The target is a DUF4318 domain-containing protein from Clostridium, and the sequence shown may cover just one domain of it.

Target sequence: MKLFRKTFVVELKDSLQYPSANTICDTILKQESNVEFISKEKPVIFKLDNVIYEVKITMARGGYELACKEIK

Starting design: SEEELLEIEFEYMGIMMDNLEKSGLSDAEIREVNEAFFAARGVLLEEYEREIEEAEEASEEEEAEYFRPFMRRLLRIFLRLIEEAKRRKNQ

In silico complex, binder last:
């Protein structure tokens, strides 16, 4: 049986600036209220609905965005 | 594979961000660099997507062979934009 890792994207308010750790954490908190941060420094790591995510900064077509990738 | 392409992108983006951090540019100058970069990337991304479409029978390994040169071109553009911004700063 194959395991599938969850990944979802969070938009940045200012996608033309490379986000700081504080900006990442603030952005995630505004989107989800039930988040527990495991690391508030890069790499930012948080728990949501019993899933642990690591935040990666990626490039969208028009700017930076956050890719939250499940880690095991 | 999508995971492989993301890892390649992360590698090159790491290099780009390291150079940007060491550049000494202001937040306003960094925004200008990023704005110009994403504009150039949009054009090159269309070219890349056409190349991949024309190589329709390419294996997953062959996808990375097209993606690495694409990311390398983006890196060169990004570094050039940083250098140009630094030269304007010193005038």
């Amino acid at each position: 049986m194959k395991l599938f890792r969850k990944t979802f994207v969070v938009e940045l308010k200012d996608s033309l600036q490379y986000p700081s750790a504080n900006t990442i954490c603030d952005t995630i908190l505004k989107q989800e209220s039930n988040v527990e941060f495991i690391s508030k420094e890069k790499p930012v790591i948080f728990k949501l609905d019993n899933v642990i995510y690591e935040v990666k900064i990626t490039m969208a077509r028009g700017g930076y965005e956050l890719a939250c990738k499940e880690i095991k | 594979s999508e995971e492989e392409l993301l890892e390649i992108e992360f590698e090159y983006m790491g290099i780009m961000m390291d150079n940007l951090e060491k550049s000494g540019l202001s937040d306003a100058e960094i925004r200008e660099v990023n704005e110009a970069f994403f504009a150039a990337r949009g054009v090159l991304l269309e070219e890349y997507e056409r190349e991949i479409e024309e190589a329709e029978e390419a294996s997953e390994e062959e996808e990375a062979e097209y993606f690495r040169p694409f990311m390398r071109r983006l890196l060169r553009i990004f570094l050039r934009l940083i250098e140009e911004a630094k030269r304007r700063k010193n005038q």

The starting design is a 91-residue minibinder that meets the target with two helices. Every structure here is a computer model, and every binding outcome is a prediction drawn from those models rather than a measurement.

The binder's Met13, Met16, Phe37, Phe38 and Arg41 gather around the target's Met59, while its Met17, Asn34 and Phe38 reach the target's Tyr64. Salt bridges join binder Glu3, Arg31 and Glu49 to target Lys69, Asp14 and Arg61, respectively. Substitutions always refer to the binder, and each design is compared with its parent, the best design so far.

What happens with E9L and G42W? Glu9, in the binder's first helix, grazes target Met59, and Gly42, in the second, has no lasting contact.

Result: Predicted binding is reduced. The model cannot place this binder reliably, so the cause is unclear, and the starting design remains the parent.

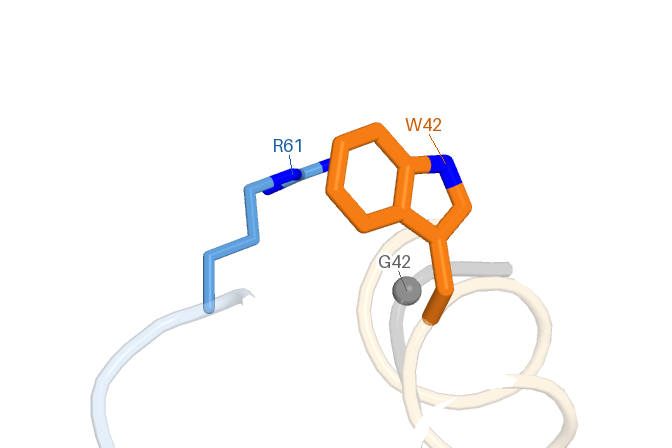
G42W is shown near target Arg61, with the old residue in gray, the new one in orange and the target in blue. Throughout, dashed lines are the polar contacts of just the one model drawn; some don't hold up in repeat predictions, and the text doesn't count them.

How do R31Q and F38V fare? On the binder's second helix, Arg31 pairs with target Asp14, and Phe38 rests against target Met59, Gly62, Gly63 and Tyr64.

Result: This design badly underperforms in silico, with no dependable pose. Glutamine lacks the charge for a salt bridge and valine has much less reach than a ring, so either could be responsible.

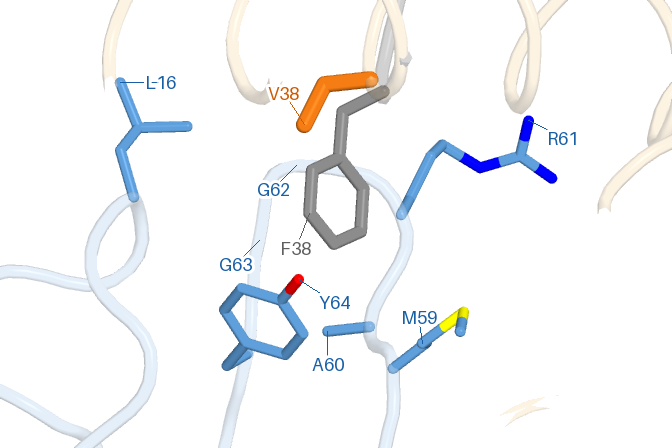
F38V is overlaid on the parent's pose, beside target Met59, Gly62, Gly63 and Tyr64.

What about E9L with R31A? These replace the binder's light touch on target Met59 and its salt bridge to target Asp14.

Result: Predicted binding is sharply reduced, and the binder's placement is uncertain. E9L has now accompanied both a plain and a large drop, which suggests that losing the arginine adds to the harm.

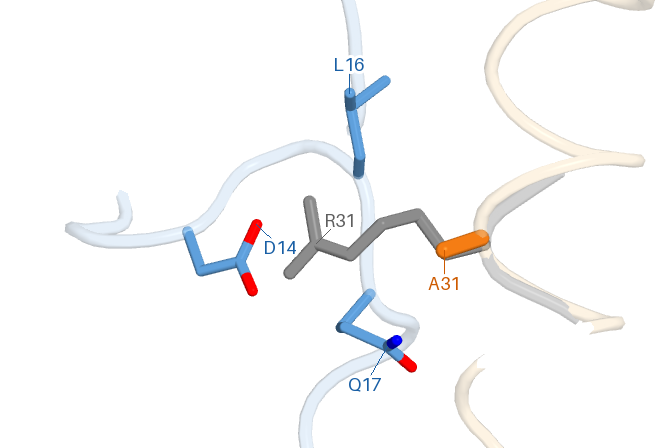
R31A is overlaid on the parent's pose, near target Asp14, Leu16 and Gln17.

What do E35A and F38M do? The binder's Glu35 lies against target Leu16, one turn from Phe38 and its contacts around target Gly63.

Result: The pair underperforms by a wide margin in silico and yields no trustworthy pose. Methionine is hydrophobic but may be a poor stand-in for a flat ring, and alanine may also leave target Leu16 uncovered.

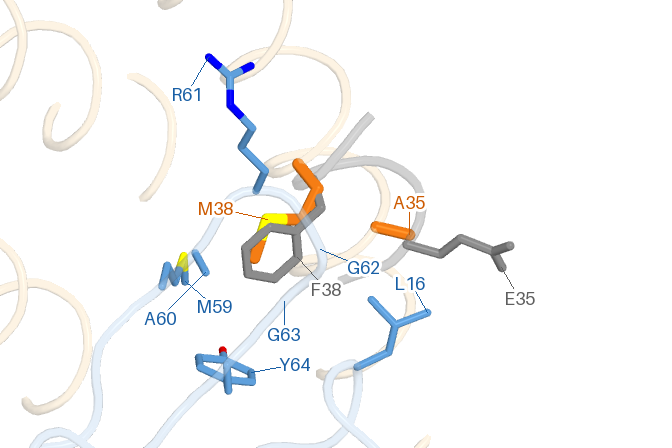
F38M and E35A are shown with target Leu16 and the stretch from Met59 to Tyr64.

How do M17Y and R31L compare? Met17, on the binder's first helix, contacts target Tyr18 and Tyr64, while its Arg31 bridges to target Asp14.

Result: Predicted binding is reduced, again without a clear pose. The lost charge pair is a plausible cause, though a rigid tyrosine might also crowd the target's two rings.

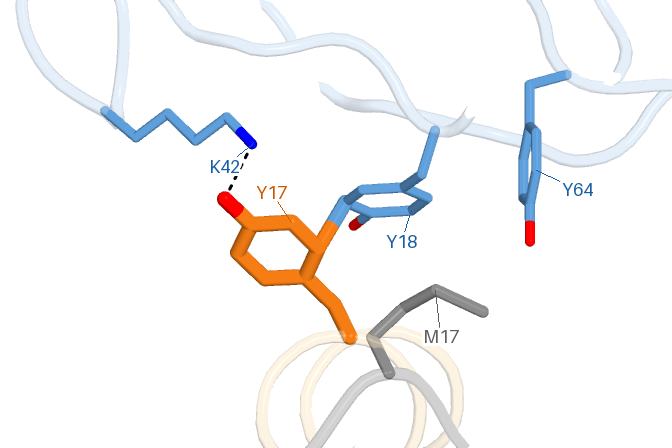
M17Y is shown with target Tyr18, Lys42 and Tyr64.

What follows from D27T and N34I? The binder's Asp27 only brushes target Gln17. Its Asn34 hydrogen-bonds to the backbone of target Leu16 and to target Tyr64, which it also leans against.

Result: Predicted binding is greatly reduced, and no reliable complex emerges. Isoleucine's side chain cannot form hydrogen bonds, making it the likelier culprit.

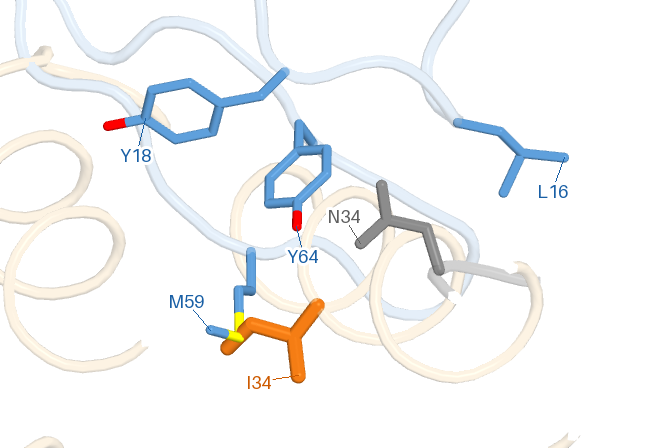
N34I is overlaid on the parent's pose, among target Leu16, Tyr18, Met59 and Tyr64.

What if F38S comes with G42K? The binder's Phe38 covers the target loop around Gly62, whereas its Gly42 makes no regular contact.

Result: The design underperforms heavily in silico, with its pose unresolved. Serine gives up the hydrophobic ring, and lysine may be repelled by target Arg61. The starting design is still the parent.

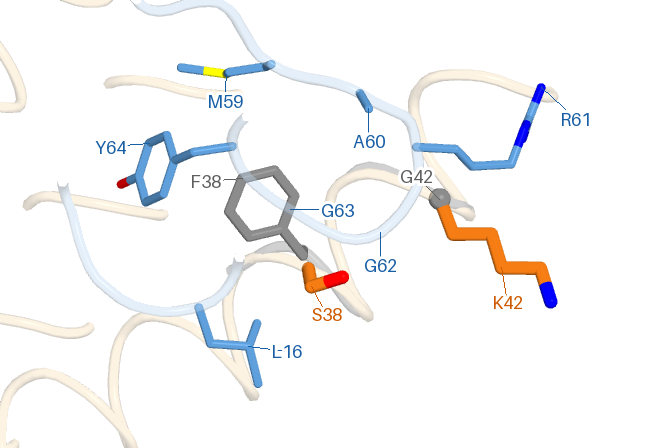
F38S and G42K are overlaid on the parent's pose, along target Met59 to Tyr64.

How do G14D and L45M fare? Gly14, in the binder's first helix, has no persistent contact, and Leu45, in the second, rests on target Arg61.

Result: Predicted binding is improved, and this design becomes the parent. Neither new residue touches the target consistently, but binder Leu20 and Glu21 now lie against target Tyr18. Replacing a flexible glycine may steady the first helix, although the contacts alone do not explain the gain.

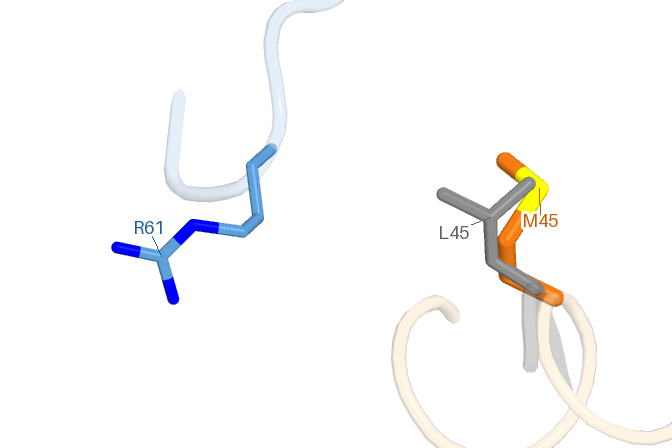
L45M is shown beside target Arg61.

What comes of R41Y and G42D? The binder's Arg41 lies on target Met59 and hydrogen-bonds to the backbone of target Ala60 and Arg61. Its Gly42 is still unengaged.

Result: This design outperforms the parent in silico, and both substitutions carry forward. Binder Tyr41 sits against target Met59 and Ala60, binder Asp42 meets target Arg61, and binder Leu74 also reaches target Met59. Trading a positive charge for a negative one probably suits the target's arginine, and the ring may help too.

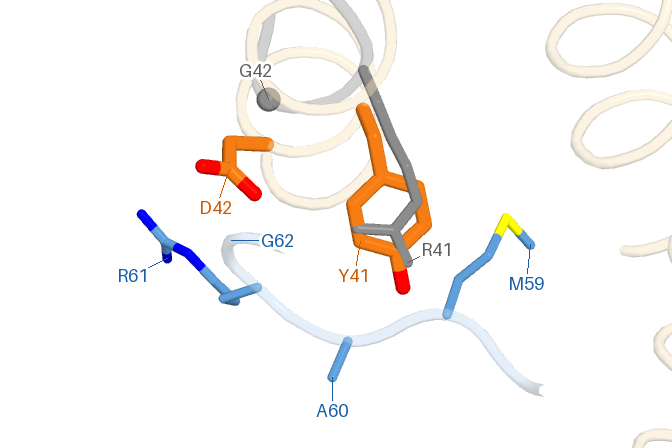
R41Y and G42D are shown with target Met59, Ala60, Arg61 and Gly62.

What about F38L with D42N? In this parent, binder Phe38 spans target Leu16, Met59, Gly62, Gly63 and Tyr64, and binder Asp42 touches target Arg61.

Result: Predicted binding is much reduced. Binder Leu38 stays on the target's loop but misses its Leu16 and Tyr64, and neutral binder Asn42 hardly reaches target Arg61. Shorter reach and lost charge could both contribute.

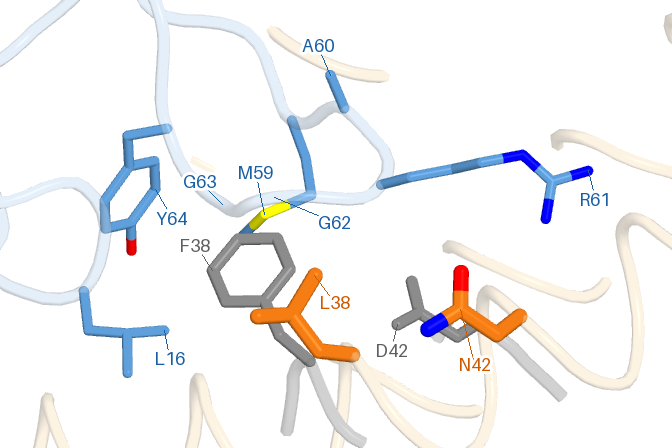
F38L and D42N are shown with target Leu16, Met59, Arg61 and Tyr64.

How do M16Q and F38M behave together? The binder's Met16 now just skims target Met59, while its Phe38 stretches from target Leu16 to the Gly62 loop.

Result: The design falls far below the parent in silico. The pose shifts, binder Gln16 makes no lasting contact, and binder Met38 keeps only target Leu16 and Tyr64. It seems to take the phenylalanine to cover both sides of this patch at once.

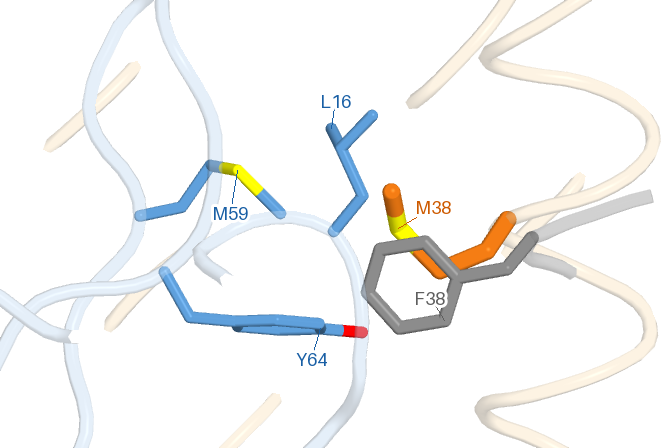
F38M is shown near target Leu16, Met59 and Tyr64, with the parent overlaid on the new pose.

What do E9D and Y41W bring? Here binder Glu9 touches target Met59 and hydrogen-bonds to its backbone, and binder Tyr41 lies on target Met59 and Ala60.

Result: Predicted binding is reduced. The shorter binder Asp9 loses contact, and although binder Trp41 keeps both of the tyrosine's partners, binder Asp42 leaves target Arg61. The lost hydrogen bond or the bulkier ring may be the cause.

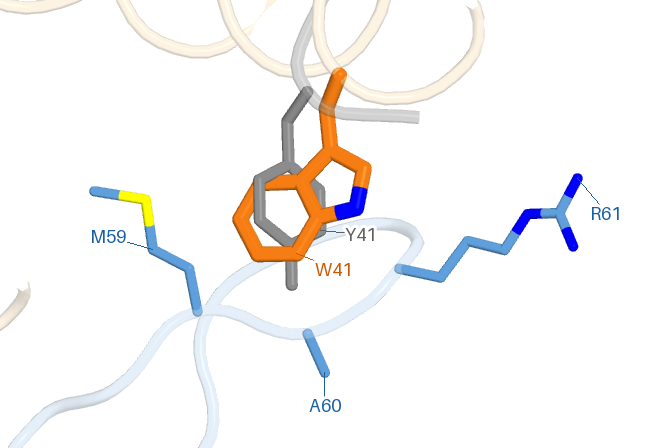
Y41W is shown with target Met59, Ala60 and Arg61.

What happens when F38M is paired with E46P? Binder Phe38 sits on the patch around target Tyr64, and binder Glu46 grazes target Arg61.

Result: The pair underperforms severely in silico, leaving no credible pose. Besides the loss of the ring, proline lacks a backbone NH and probably distorts the second helix.

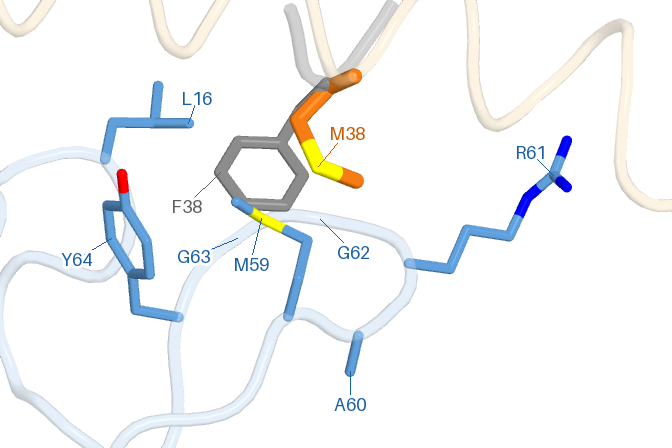
F38M is shown with target Leu16 and Met59 through Tyr64.

How do M45L and E46D fare? Binder Met45 has no consistent partner, and binder Glu46 is only just within reach of target Arg61.

Result: Predicted binding is improved, making this the new parent. The restored binder Leu45 rests on target Arg61, and binder Asp46 forms a salt bridge with it. Binder Tyr41 also gains contact with that arginine as binder Asp42 loses it. An arginine offers both a hydrocarbon stem and a charged tip, and this pair appears to suit both.

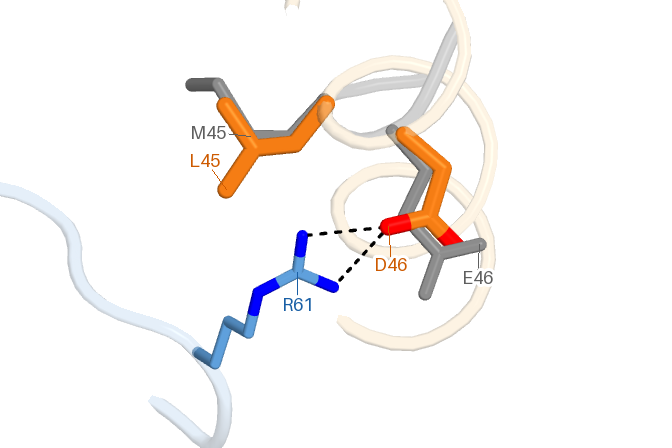
E46D and M45L are shown with target Arg61.

What about M13A and N19A, both in the first helix? Binder Met13 contacts target Ile57, Thr58, Met59 and Tyr64, while binder Asn19 has no stable contact.

Result: The design outperforms its parent in silico and takes its place. Binder Ala13 only brushes target Ile57 and Met59, and binder Ala19 stays clear. However, binder Met16 now settles on target Met59, binder Met17 reaches target Ile57, and binder Tyr41 hydrogen-bonds to the backbone of target Met59. Less bulk may let these neighbors fit better, and alanine also favors helices.

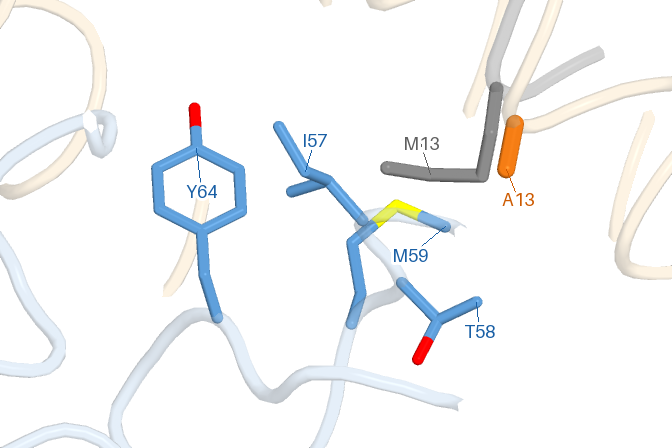
M13A is shown with target Ile57, Thr58, Met59 and Tyr64.

What do E7D and A13L do? Binder Glu7 forms a salt bridge with target Lys69, and binder Ala13 lightly touches target Ile57 and Met59.

Result: Predicted binding is strongly reduced. Binder Asp7 keeps the bridge and binder Leu13 contacts target Thr58 and Met59, but binder Asp14, Met17 and Leu20 lose their holds on target Lys56, Ile57 and Tyr18, respectively. A larger residue at binder position 13 may prop the helix away.

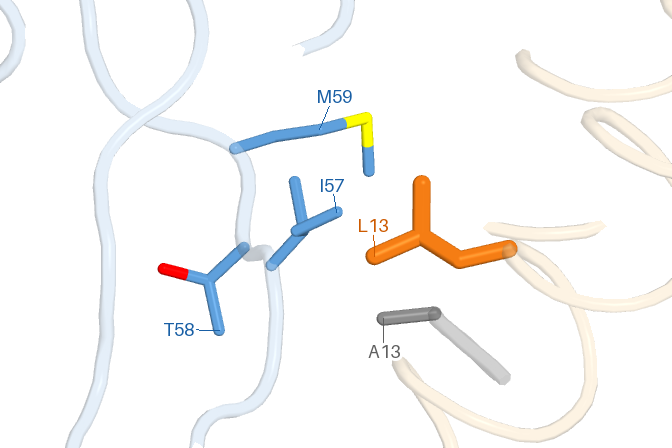
A13L is shown with target Ile57, Thr58 and Met59.

How do E21Y and Y41F compare? Binder Glu21 touches and hydrogen-bonds to target Tyr18 and pairs with target Lys42. Binder Tyr41 covers target Met59 through Arg61 and hydrogen-bonds to the backbone of that methionine.

Result: This design underperforms markedly in silico. Binder Tyr21 finds no steady partner, and binder Phe41 keeps the packing but has no hydroxyl for the hydrogen bond. Polar contacts vanish at both sites, which probably explains the drop.

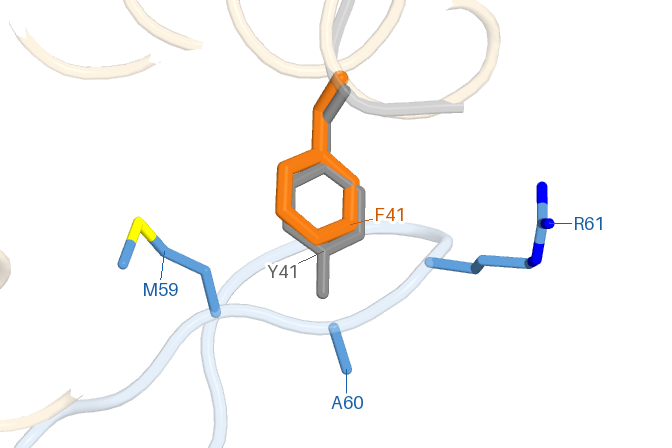
Y41F is shown with target Met59, Ala60 and Arg61.

What follows from N34H and Y41L? Binder Asn34 links the backbone of target Leu16 with target Tyr64, and binder Tyr41 lies along target Met59 to Arg61.

Result: Predicted binding is reduced substantially. Binder His34 keeps its bond to target Tyr64 but loses the one to target Leu16, and binder Leu41 scarcely touches target Met59 and Ala60. Each replacement seems to do only part of the old residue's job.

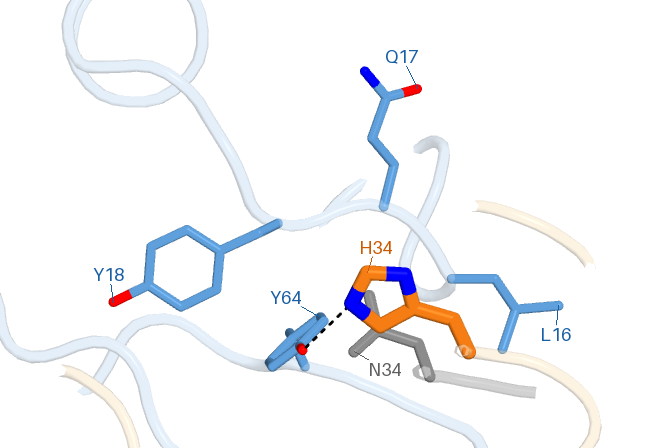
N34H is shown with target Leu16, Gln17, Tyr18 and Tyr64.

What if Y41R is combined with L45F? Binder Tyr41 and Leu45 both rest on target Arg61, and the tyrosine also bonds to the backbone of target Met59.

Result: The design greatly underperforms in silico. Binder Arg41 touches target Met59 and Ala60 without that bond, binder Phe45 makes little contact, and binder Asp42 and Glu49 lose their salt bridges to target Arg61. The returning positive charge may compete for those acids, or the larger ring may displace the target's arginine.

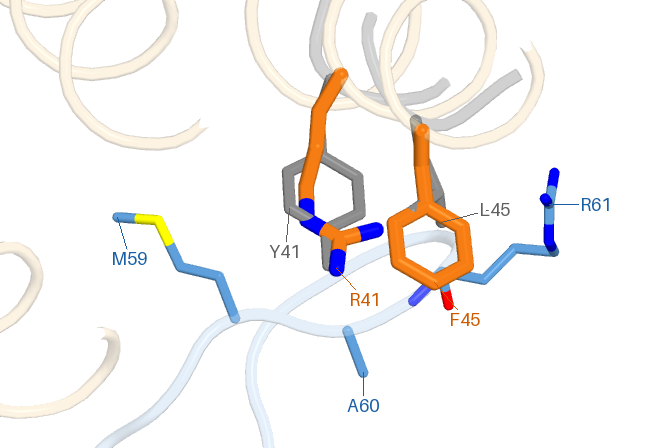
Y41R and L45F are shown with target Met59, Ala60 and Arg61.

The best design overall is the one that introduced M13A and N19A, and it also carries G14D, R41Y, G42D and E46D. It far outperforms the starting design in silico, and its interface is modeled with confidence.

Final design: SEEELLEIEFEYADIMMDALEKSGLSDAEIREVNEAFFAAYDVLLDEYEREIEEAEEASEEEEAEYFRPFMRRLLRIFLRLIEEAKRRKNQ

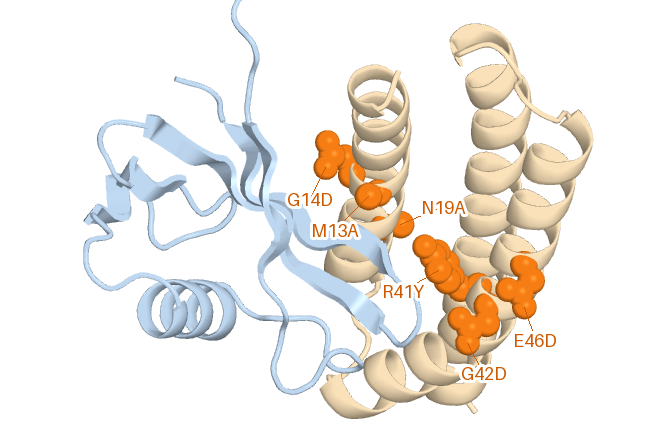
The whole final complex has the target in pale blue, the binder in pale orange and the side chains that differ from the start as orange spheres.

Because substitutions came in pairs, the role of each position is an inference. The predictions favor a hydrophobic center around target Met59 and Tyr64, built from binder Met16, Met17, Phe37 and Phe38, with a small residue at binder position 13. Every design that replaces Phe38 suffers a large drop. They also favor a ring with a hydroxyl at binder position 41 and an asparagine at 34, each hydrogen-bonding to the target's backbone.

At the edges, the predictions favor complementary charge. Target Arg61 takes binder Asp42, Asp46 and Glu49, with binder Leu45 alongside. Target Lys69, Lys56 and Lys42 pair with binder Glu7, Asp14 and Glu21, respectively, and target Asp14 pairs with binder Arg31. Binder Phe10 and Leu20 extend the packing to target Ala67 and Tyr18. The models argue against removing the ring at binder position 38, adding bulk at 13, giving up these polar contacts, putting proline in the second helix or placing positive charge near target Arg61.